A leucine near the start of a helix is the most distinctive residue of this site, on a heavy-metal-associated domain-containing protein from Micromonosporaceae. The binder is an antibody Fv. All structures and effects described here are predictions from a structural model, plausible but untested.

Target sequence: MHEAVTYHLIVSGLSGVLDAVSVNDTLQGLPGVHHAHTSARTGRCVVDADPTTCDPQQLATALTIAGYPTEVEHP

Starting Fv: VH: EVQLVESGGGLVQPGGSLRLSCAASGFTNDYAAMHWVRQAPGKGLEWVASIDLLSFKTYYADSVKGRFTISADTSKNTAYLQMNSLRAEDTAVYYCARQDDDEENPGDPLAYWGQGTLVTVSS VL: DIQMTQSPSSLSASVGDRVTITCRASQSISNYLAWYQQKPGKAPKLLIYSASSLESGVPSRFSGSRSGTDFTLTISSLQPEDFATYYCQQNLSMPYTFGQGTKVEIK

Folding the sequences together gives this model.
Amino acid sequence: MHEAVTYHLIVSGLSGVLDAVSVNDTLQGLPGVHHAHTSARTGRCVVDADPTTCDPQQLATALTIAGYPTEVEHP
Amino acid sequence: EVQLVESGGGLVQPGGSLRLSCAASGFTNDYAAMHWVRQAPGKGLEWVASIDLLSFKTYYADSVKGRFTISADTSKNTAYLQMNSLRAEDTAVYYCARQDDDEENPGDPLAYWGQGTLVTVSS
Amino acid sequence: DIQMTQSPSSLSASVGDRVTITCRASQSISNYLAWYQQKPGKAPKLLIYSASSLESGVPSRFSGSRSGTDFTLTISSLQPEDFATYYCQQNLSMPYTFGQGTKVEIK
Repeated sequence: MHEAVTYHLIVSGLSGVLDAVSVNDTLQGLPGVHHAHTSARTGRCVVDADPTTCDPQQLATALTIAGYPTEVEHP
Repeated sequence: EVQLVESGGGLVQPGGSLRLSCAASGFTNDYAAMHWVRQAPGKGLEWVASIDLLSFKTYYADSVKGRFTISADTSKNTAYLQMNSLRAEDTAVYYCARQDDDEENPGDPLAYWGQGTLVTVSS
Repeated sequence: DIQMTQSPSSLSASVGDRVTITCRASQSISNYLAWYQQKPGKAPKLLIYSASSLESGVPSRFSGSRSGTDFTLTISSLQPEDFATYYCQQNLSMPYTFGQGTKVEIK
């Protein structure tokens, strides 16, 4: 029952496709992140993470500090 | 059909300049980056430069920074590599490469490669 | 910079052999790892993307796997057309970096 979960984030400040790579690199360095991918066109970011060590608001805060204003997307 | 074709290689003396072109065809959008990757004779692959086709931001390997300039003209579907102050160690086959049109994964691998153009820097 | 250490630098094998090539990243790169095949005088050809996903048109004898920062390309039964040089590449962050290459030769 301790499977990875999928978080959804909305990332602003992406000016091109390679900024999305920079977003993925930033998330890579955070505890509990298994995989992330980010659409440069839409700003939609999907993160597979360990929910016991990774909180989606902490991800959004880290990206915002890195210069990419980010919010957690809630269904 | 998707295609990348390099041109502009040749023999040049140290300190000289050369401009490479990479003509792209068959791609459906510009949600990608264009890359130059080089391979010295008998050696491995080395990334040289990239240009983001959406933002036109440019990125360079330290070995070429300040000497090479990557640019793109999306109206001609062409990327360029202006190489100045050339050195013997710049001798290589230069490939242009591009990821697939899958913008959902912008760090995608280099799915499309040209056949390369040889640059020889020799006295 | 993320360094990619590839091994072995060369190997000799016979048709039908199982071949394994490894690549280690100096830091975590998640699944942002690709494998390329290059034959003499030709451009590299993408084989595997996202560490384990097979590119369209690539024979199923090729497979990729990941364990932490260690990545493996496996050819389950080597064919004559597989004698080539193989490169891994991380595509997480710039500068993009390649392994040094593994030349697979006829024994």

Numbering runs sequentially along each chain, rather than by an antibody scheme. Binder residues are marked VH or VL, and unmarked residues belong to the target. The leucine, Leu18, initially lies against VH Ala33, VH Asp52, VH Tyr59 and VL Met94. Each variant is compared with the parent sequence, meaning the best design so far.

## VL position 93

Q: What does asparagine in place of VL Ser93 do?

A: It is expected to hurt. The serine in CDR-L3 only grazes Asp25, and the variant has no reliable pose. So faint a contact does not explain the setback.

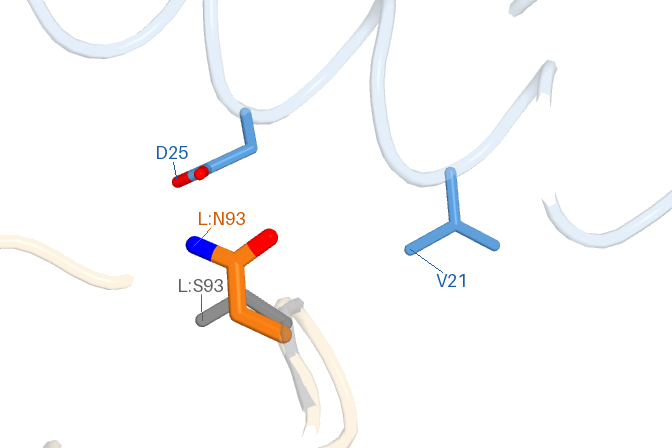
Asparagine (orange) in place of VL Ser93 (gray), overlaid on the parent pose, with target Val21 and Asp25 (blue). Throughout, dashed lines are the polar contacts of just the one model drawn; the discussion ignores those that don't recur across predictions.

## VH position 55

Q: How does arginine in place of VH Ser55 fare?

A: This substitution is expected to hurt. The CDR-H2 serine rests against Ser15, whereas the variant cannot be placed confidently. A long, charged side chain may fit poorly beside this target loop.

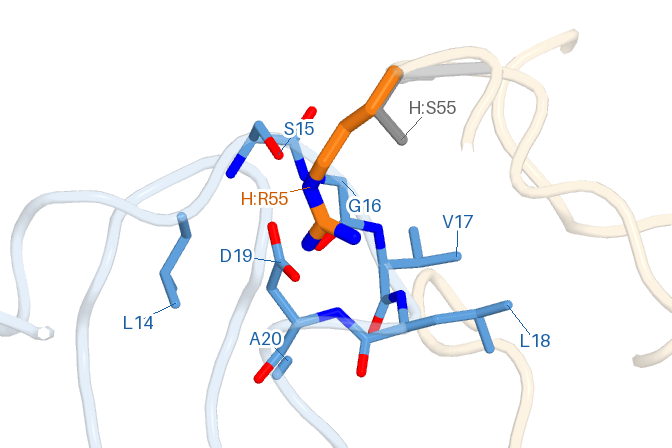
Arginine in place of VH Ser55, overlaid on the parent pose, with Leu14 through Ala20.

## VH position 52

Q: What follows from arginine in place of VH Asp52?

A: The change is expected to hurt. This CDR-H2 aspartate lies against Gly16, Val17 and Leu18 and hydrogen-bonds to the backbone of the latter two. Arginine yields no dependable pose, probably because it cannot imitate a short acceptor meeting exposed backbone NH groups at a helix start.

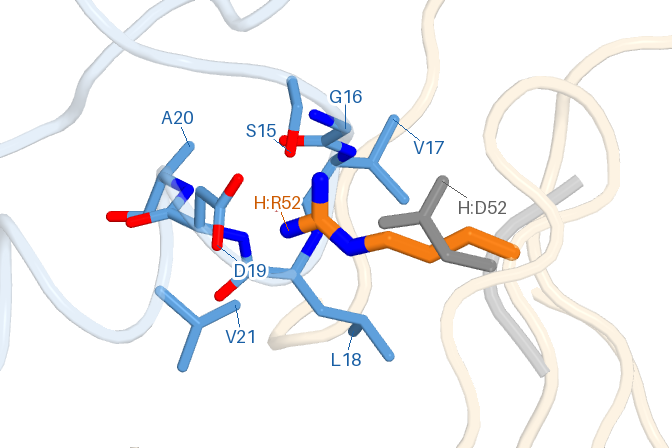
Arginine in place of VH Asp52, overlaid on the parent pose, with Ser15 through Val21.

## VH position 31

Q: What about glutamine in place of VH Tyr31?

A: Glutamine is expected to hurt. The CDR-H1 tyrosine leans on Arg41, and without it the pose is uncertain. An aromatic face plausibly supports arginine better than a flexible amide does.

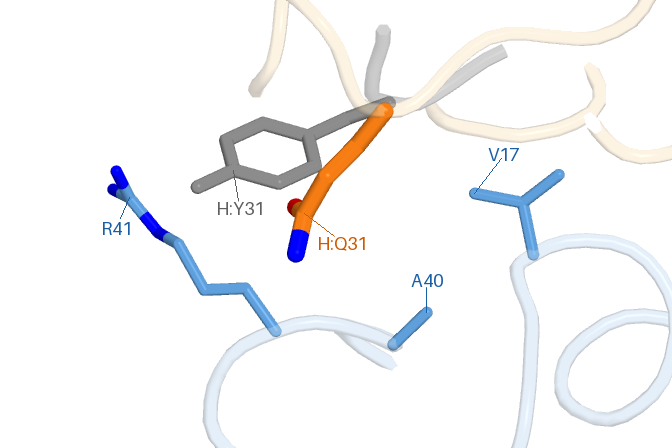
Glutamine in place of VH Tyr31, overlaid on the parent pose, with Val17, Ala40 and Arg41.

## VH position 52, isoleucine

Q: How does isoleucine in place of VH Asp52 compare?

A: It is expected to hurt, and no trustworthy pose emerges. Isoleucine matches the greasy character of Val17 and Leu18, but its side chain cannot hydrogen-bond to their backbone, which is the likely cost.

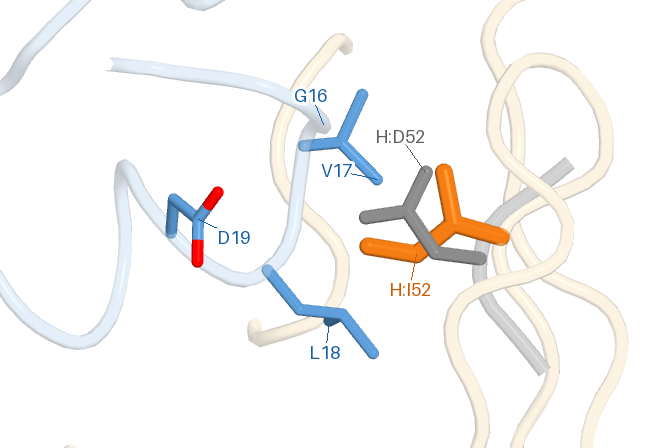
Isoleucine in place of VH Asp52, overlaid on the parent pose, with Gly16 through Asp19.

## VH position 54

Q: What happens with glycine in place of VH Leu54?

A: This is expected to help greatly, and the variant becomes the parent sequence. The CDR-H2 leucine sits against Gly16, while glycine merely brushes Ser15. The pose shifts: VH Tyr31 now meets Ala40, VH Asp101 hydrogen-bonds to the Ala40 backbone, and VH Glu103 reaches Ser39. Removing bulk, or freeing the backbone, may let the Fv settle against this second target loop.

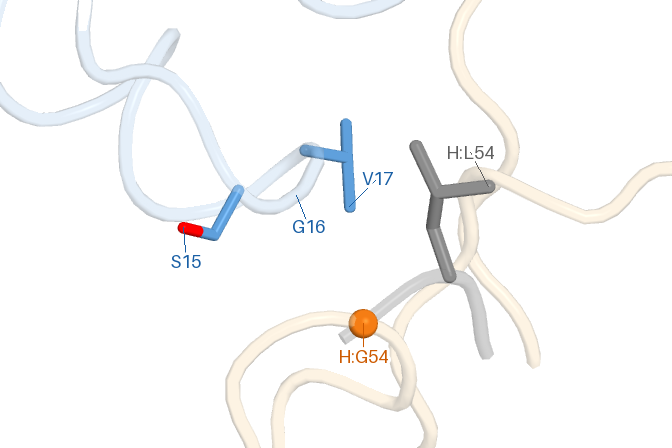
Glycine in place of VH Leu54, with Ser15, Gly16 and Val17.

## VH position 99

Q: What is the effect of leucine in place of VH Gln99?

A: It is expected to hurt badly. The CDR-H3 glutamine lightly touches Val17, Leu18 and Val21, but despite these nonpolar neighbours, leucine leaves the pose unresolved. Its branched shape or lack of an amide may matter, though the contacts do not say.

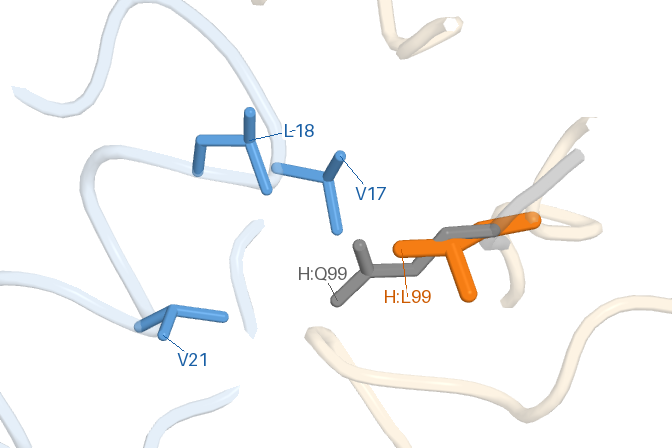
Leucine in place of VH Gln99, with Val17, Leu18 and Val21.

## VH position 59

Q: How does methionine in place of VH Tyr59 turn out?

A: Methionine is expected to hurt severely. The CDR-H2 tyrosine presses against Leu18, and the variant has no credible pose. A rigid ring probably makes a better wall around the leucine than a flexible chain.

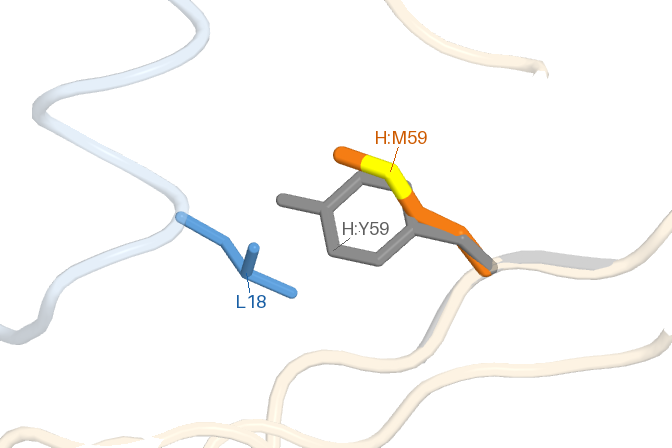
Methionine in place of VH Tyr59, overlaid on the parent pose, with Leu18.

## VH position 52, tyrosine

Q: What does tyrosine in place of VH Asp52 bring?

A: The substitution is expected to hurt greatly. The aspartate still bonds to the Val17 and Leu18 backbone, though it now lies near the like-charged Asp19. Tyrosine removes that charge but gives no settled pose, presumably because its hydroxyl sits too far out to make the same bonds.

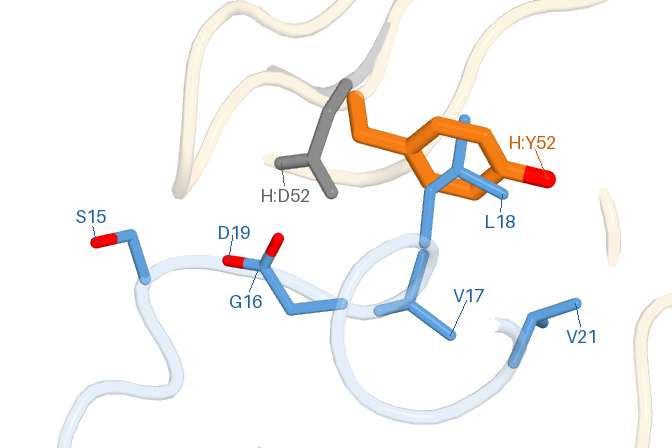
Tyrosine in place of VH Asp52, overlaid on the parent pose, with Ser15 through Asp19 and Val21.

## VH position 52, glutamate

Q: And glutamate in place of VH Asp52?

A: Glutamate is expected to hurt badly, and again the pose is unreliable. It keeps the carboxylate but adds a methylene. Together, the substitutions here suggest that the backbone bonds need both the right chemistry and the right reach.

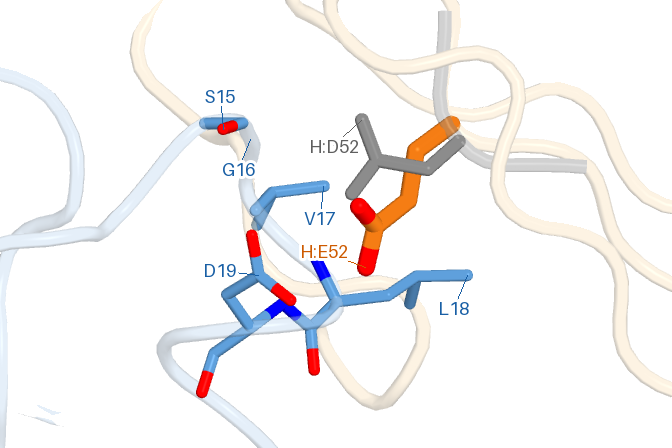
Glutamate in place of VH Asp52, overlaid on the parent pose, with Ser15 through Asp19.

## VL position 94

Q: What comes of tyrosine in place of VL Met94?

A: It is expected to hurt a great deal. The CDR-L3 methionine nestles against Leu18, while the variant finds no convincing pose. This side of the leucine may need a pliable chain and lack room for a ring.

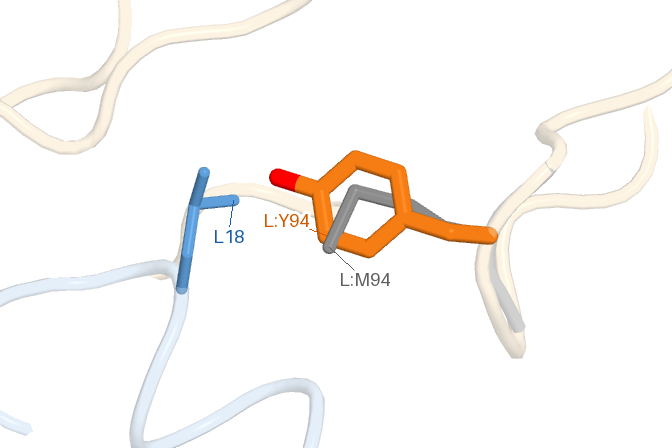
Tyrosine in place of VL Met94, overlaid on the parent pose, with Leu18.

## VL position 30

Q: How does glycine in place of VL Ser30 perform?

A: This one is expected to hurt substantially. The CDR-L1 serine hydrogen-bonds to His35 and the His34 backbone, whereas glycine only skims His35. VL Met94 also loses Leu18, and VH Glu103 loses Ser39. New contacts with Asp25, Ala36 and Arg41 do not compensate, suggesting that the hydroxyl anchors VL to the target's strand.

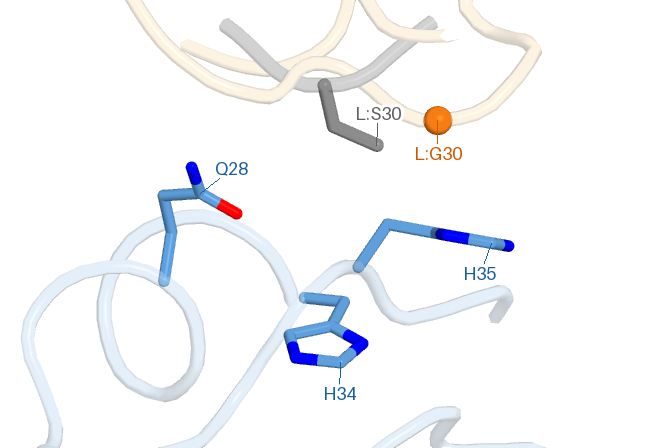
Glycine in place of VL Ser30, with Gln28, His34 and His35.

## VH position 108

Q: What results from asparagine in place of VH Asp108?

A: Asparagine is expected to help, and it is carried into the parent sequence. Both residues, in CDR-H3, lightly touch Val17 and His37, and asparagine also grazes Asn24. Contacts change little, so the gain may come from shedding a charge beside nonpolar Val17, in an already acidic binder loop.

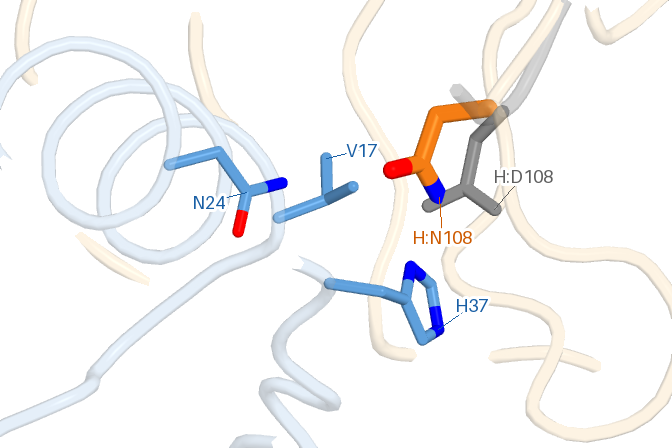
Asparagine in place of VH Asp108, with Val17, Asn24 and His37.

## VL position 92

Q: What does valine in place of VL Leu92 change?

A: It is expected to make little difference, so the parent sequence stays. The CDR-L3 leucine lies along Asn24, Asp25 and Gln28, while the shorter valine just reaches Val21, Asp25 and Gln28. CDR-H3 gains some contacts and loses others, perhaps evening things out.

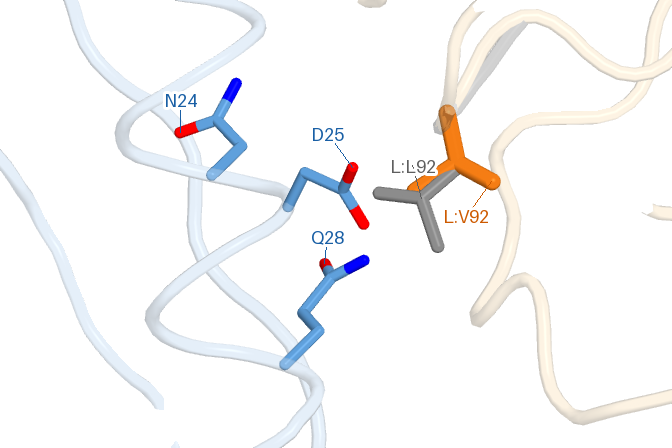
Valine in place of VL Leu92, with Asn24, Asp25 and Gln28.

## VL position 91

Q: How does isoleucine in place of VL Asn91 fare?

A: No real change is expected, and the substitution is not kept. The CDR-L3 asparagine scarcely reaches Val21, and isoleucine makes no lasting target contact. Neither appears to contribute much.

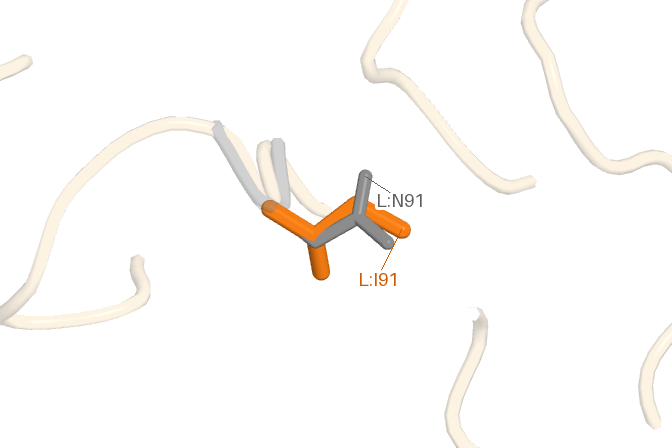
Isoleucine in place of VL Asn91, with no target residue near enough to draw.

## VH position 55, glycine

Q: What is the effect of glycine in place of VH Ser55?

A: The effect is expected to be neutral, leaving the parent sequence unchanged. Contact with Ser15 fades, and VH Asp52 loses its bond to Val17. In exchange, VH Tyr31 bonds backbone to backbone with Val17, and VH Gln99 and VH Asn108 close against it. Given the arginine result, smallness may matter more here than the hydroxyl.

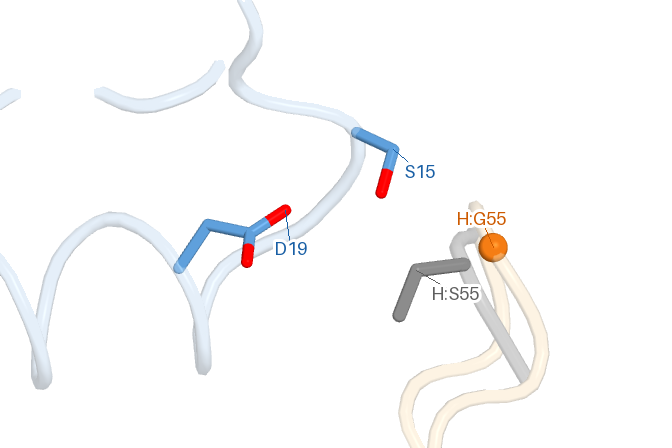
Glycine in place of VH Ser55, with Ser15 and Asp19.

## VL position 96

Q: What happens with histidine in place of VL Tyr96?

A: Histidine is expected to help, and this variant becomes the parent sequence. Either ring, in CDR-L3, only brushes Leu18 and Val21. Elsewhere, VH Tyr31 gains a backbone bond with Val17, VH Asp102 bonds to His37, and VH Glu103 lies against Arg41, while some VH packing on Ser15, Val17 and His37 is lost. The smaller ring may let VH reseat, though similar shifts occur in neutral variants, so the cause is uncertain.

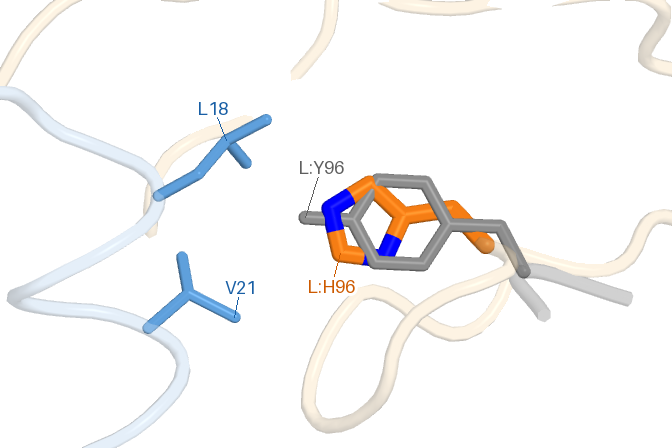
Histidine in place of VL Tyr96, with Leu18 and Val21.

## VH position 100

Q: What follows from arginine in place of VH Asp100?

A: It is expected to hurt greatly. The CDR-H3 aspartate grazes Val17, and arginine has no persistent target contact. VH Ser55 gains a hold on Ser15, but VH Tyr31 loses Ser15 and its Val17 bond, and VH Asp101 loses its bond to Ser39. A larger, oppositely charged residue probably disturbs the loop and its neighbours.

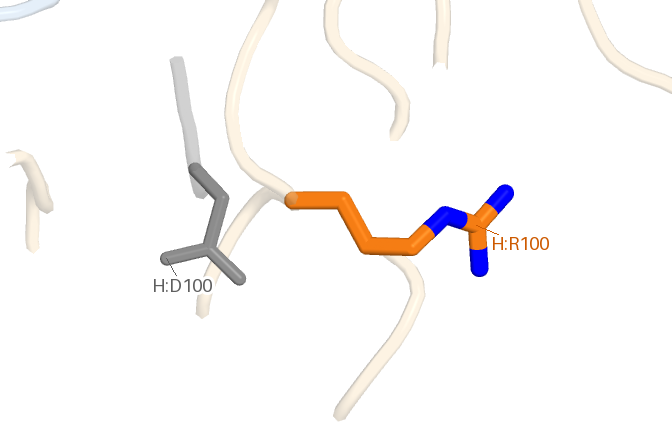
Arginine in place of VH Asp100, with no target residue near enough to draw.

## What the target wants

The best design carries glycine in place of VH Leu54, asparagine in place of VH Asp108 and histidine in place of VL Tyr96. It is predicted to be far better than the start, with a confidently modelled interface.

Final Fv: VH: EVQLVESGGGLVQPGGSLRLSCAASGFTNDYAAMHWVRQAPGKGLEWVASIDLGSFKTYYADSVKGRFTISADTSKNTAYLQMNSLRAEDTAVYYCARQDDDEENPGNPLAYWGQGTLVTVSS VL: DIQMTQSPSSLSASVGDRVTITCRASQSISNYLAWYQQKPGKAPKLLIYSASSLESGVPSRFSGSRSGTDFTLTISSLQPEDFATYYCQQNLSMPHTFGQGTKVEIK

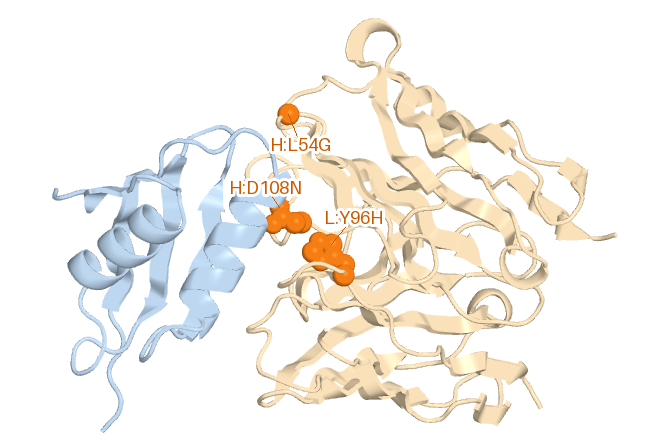
The final complex, with the target pale blue, the binder pale orange and the substituted side chains as orange spheres.

The predictions favor enclosing Leu18 with small VH Ala33, aromatic VH Tyr59 and flexible VL Met94, while the short carboxylate of VH Asp52 bonds to the Val17 and Leu18 backbone. Nearby, VH Lys57 pairs with Asp19, and VH Gln99 and neutral VH Asn108 lie against Val17.

Around Arg41, they favor the ring of VH Tyr31 and an acidic CDR-H3: VH Glu103 and VH Glu104 form salt bridges, while VH Asp101 and VH Asp102 hydrogen-bond along the stretch from His37 to Arg41. VL Ser30 and VL Tyr32 offer hydrogen bonds to the strand from His34 to Ala36, and VL Ser93 bonds to Asp25. Histidine is preferred to tyrosine at VL position 96, while VL positions 91 and 92 tolerate the aliphatic substitutions tried.

The predictions argue against bulk at VH positions 54 and 55, arginine at VH position 100, replacing VH Asp52 or removing the VL Ser30 hydroxyl. They also discourage assuming that a nonpolar patch will accept any nonpolar side chain, since around Leu18 shape appears to count as much as chemistry.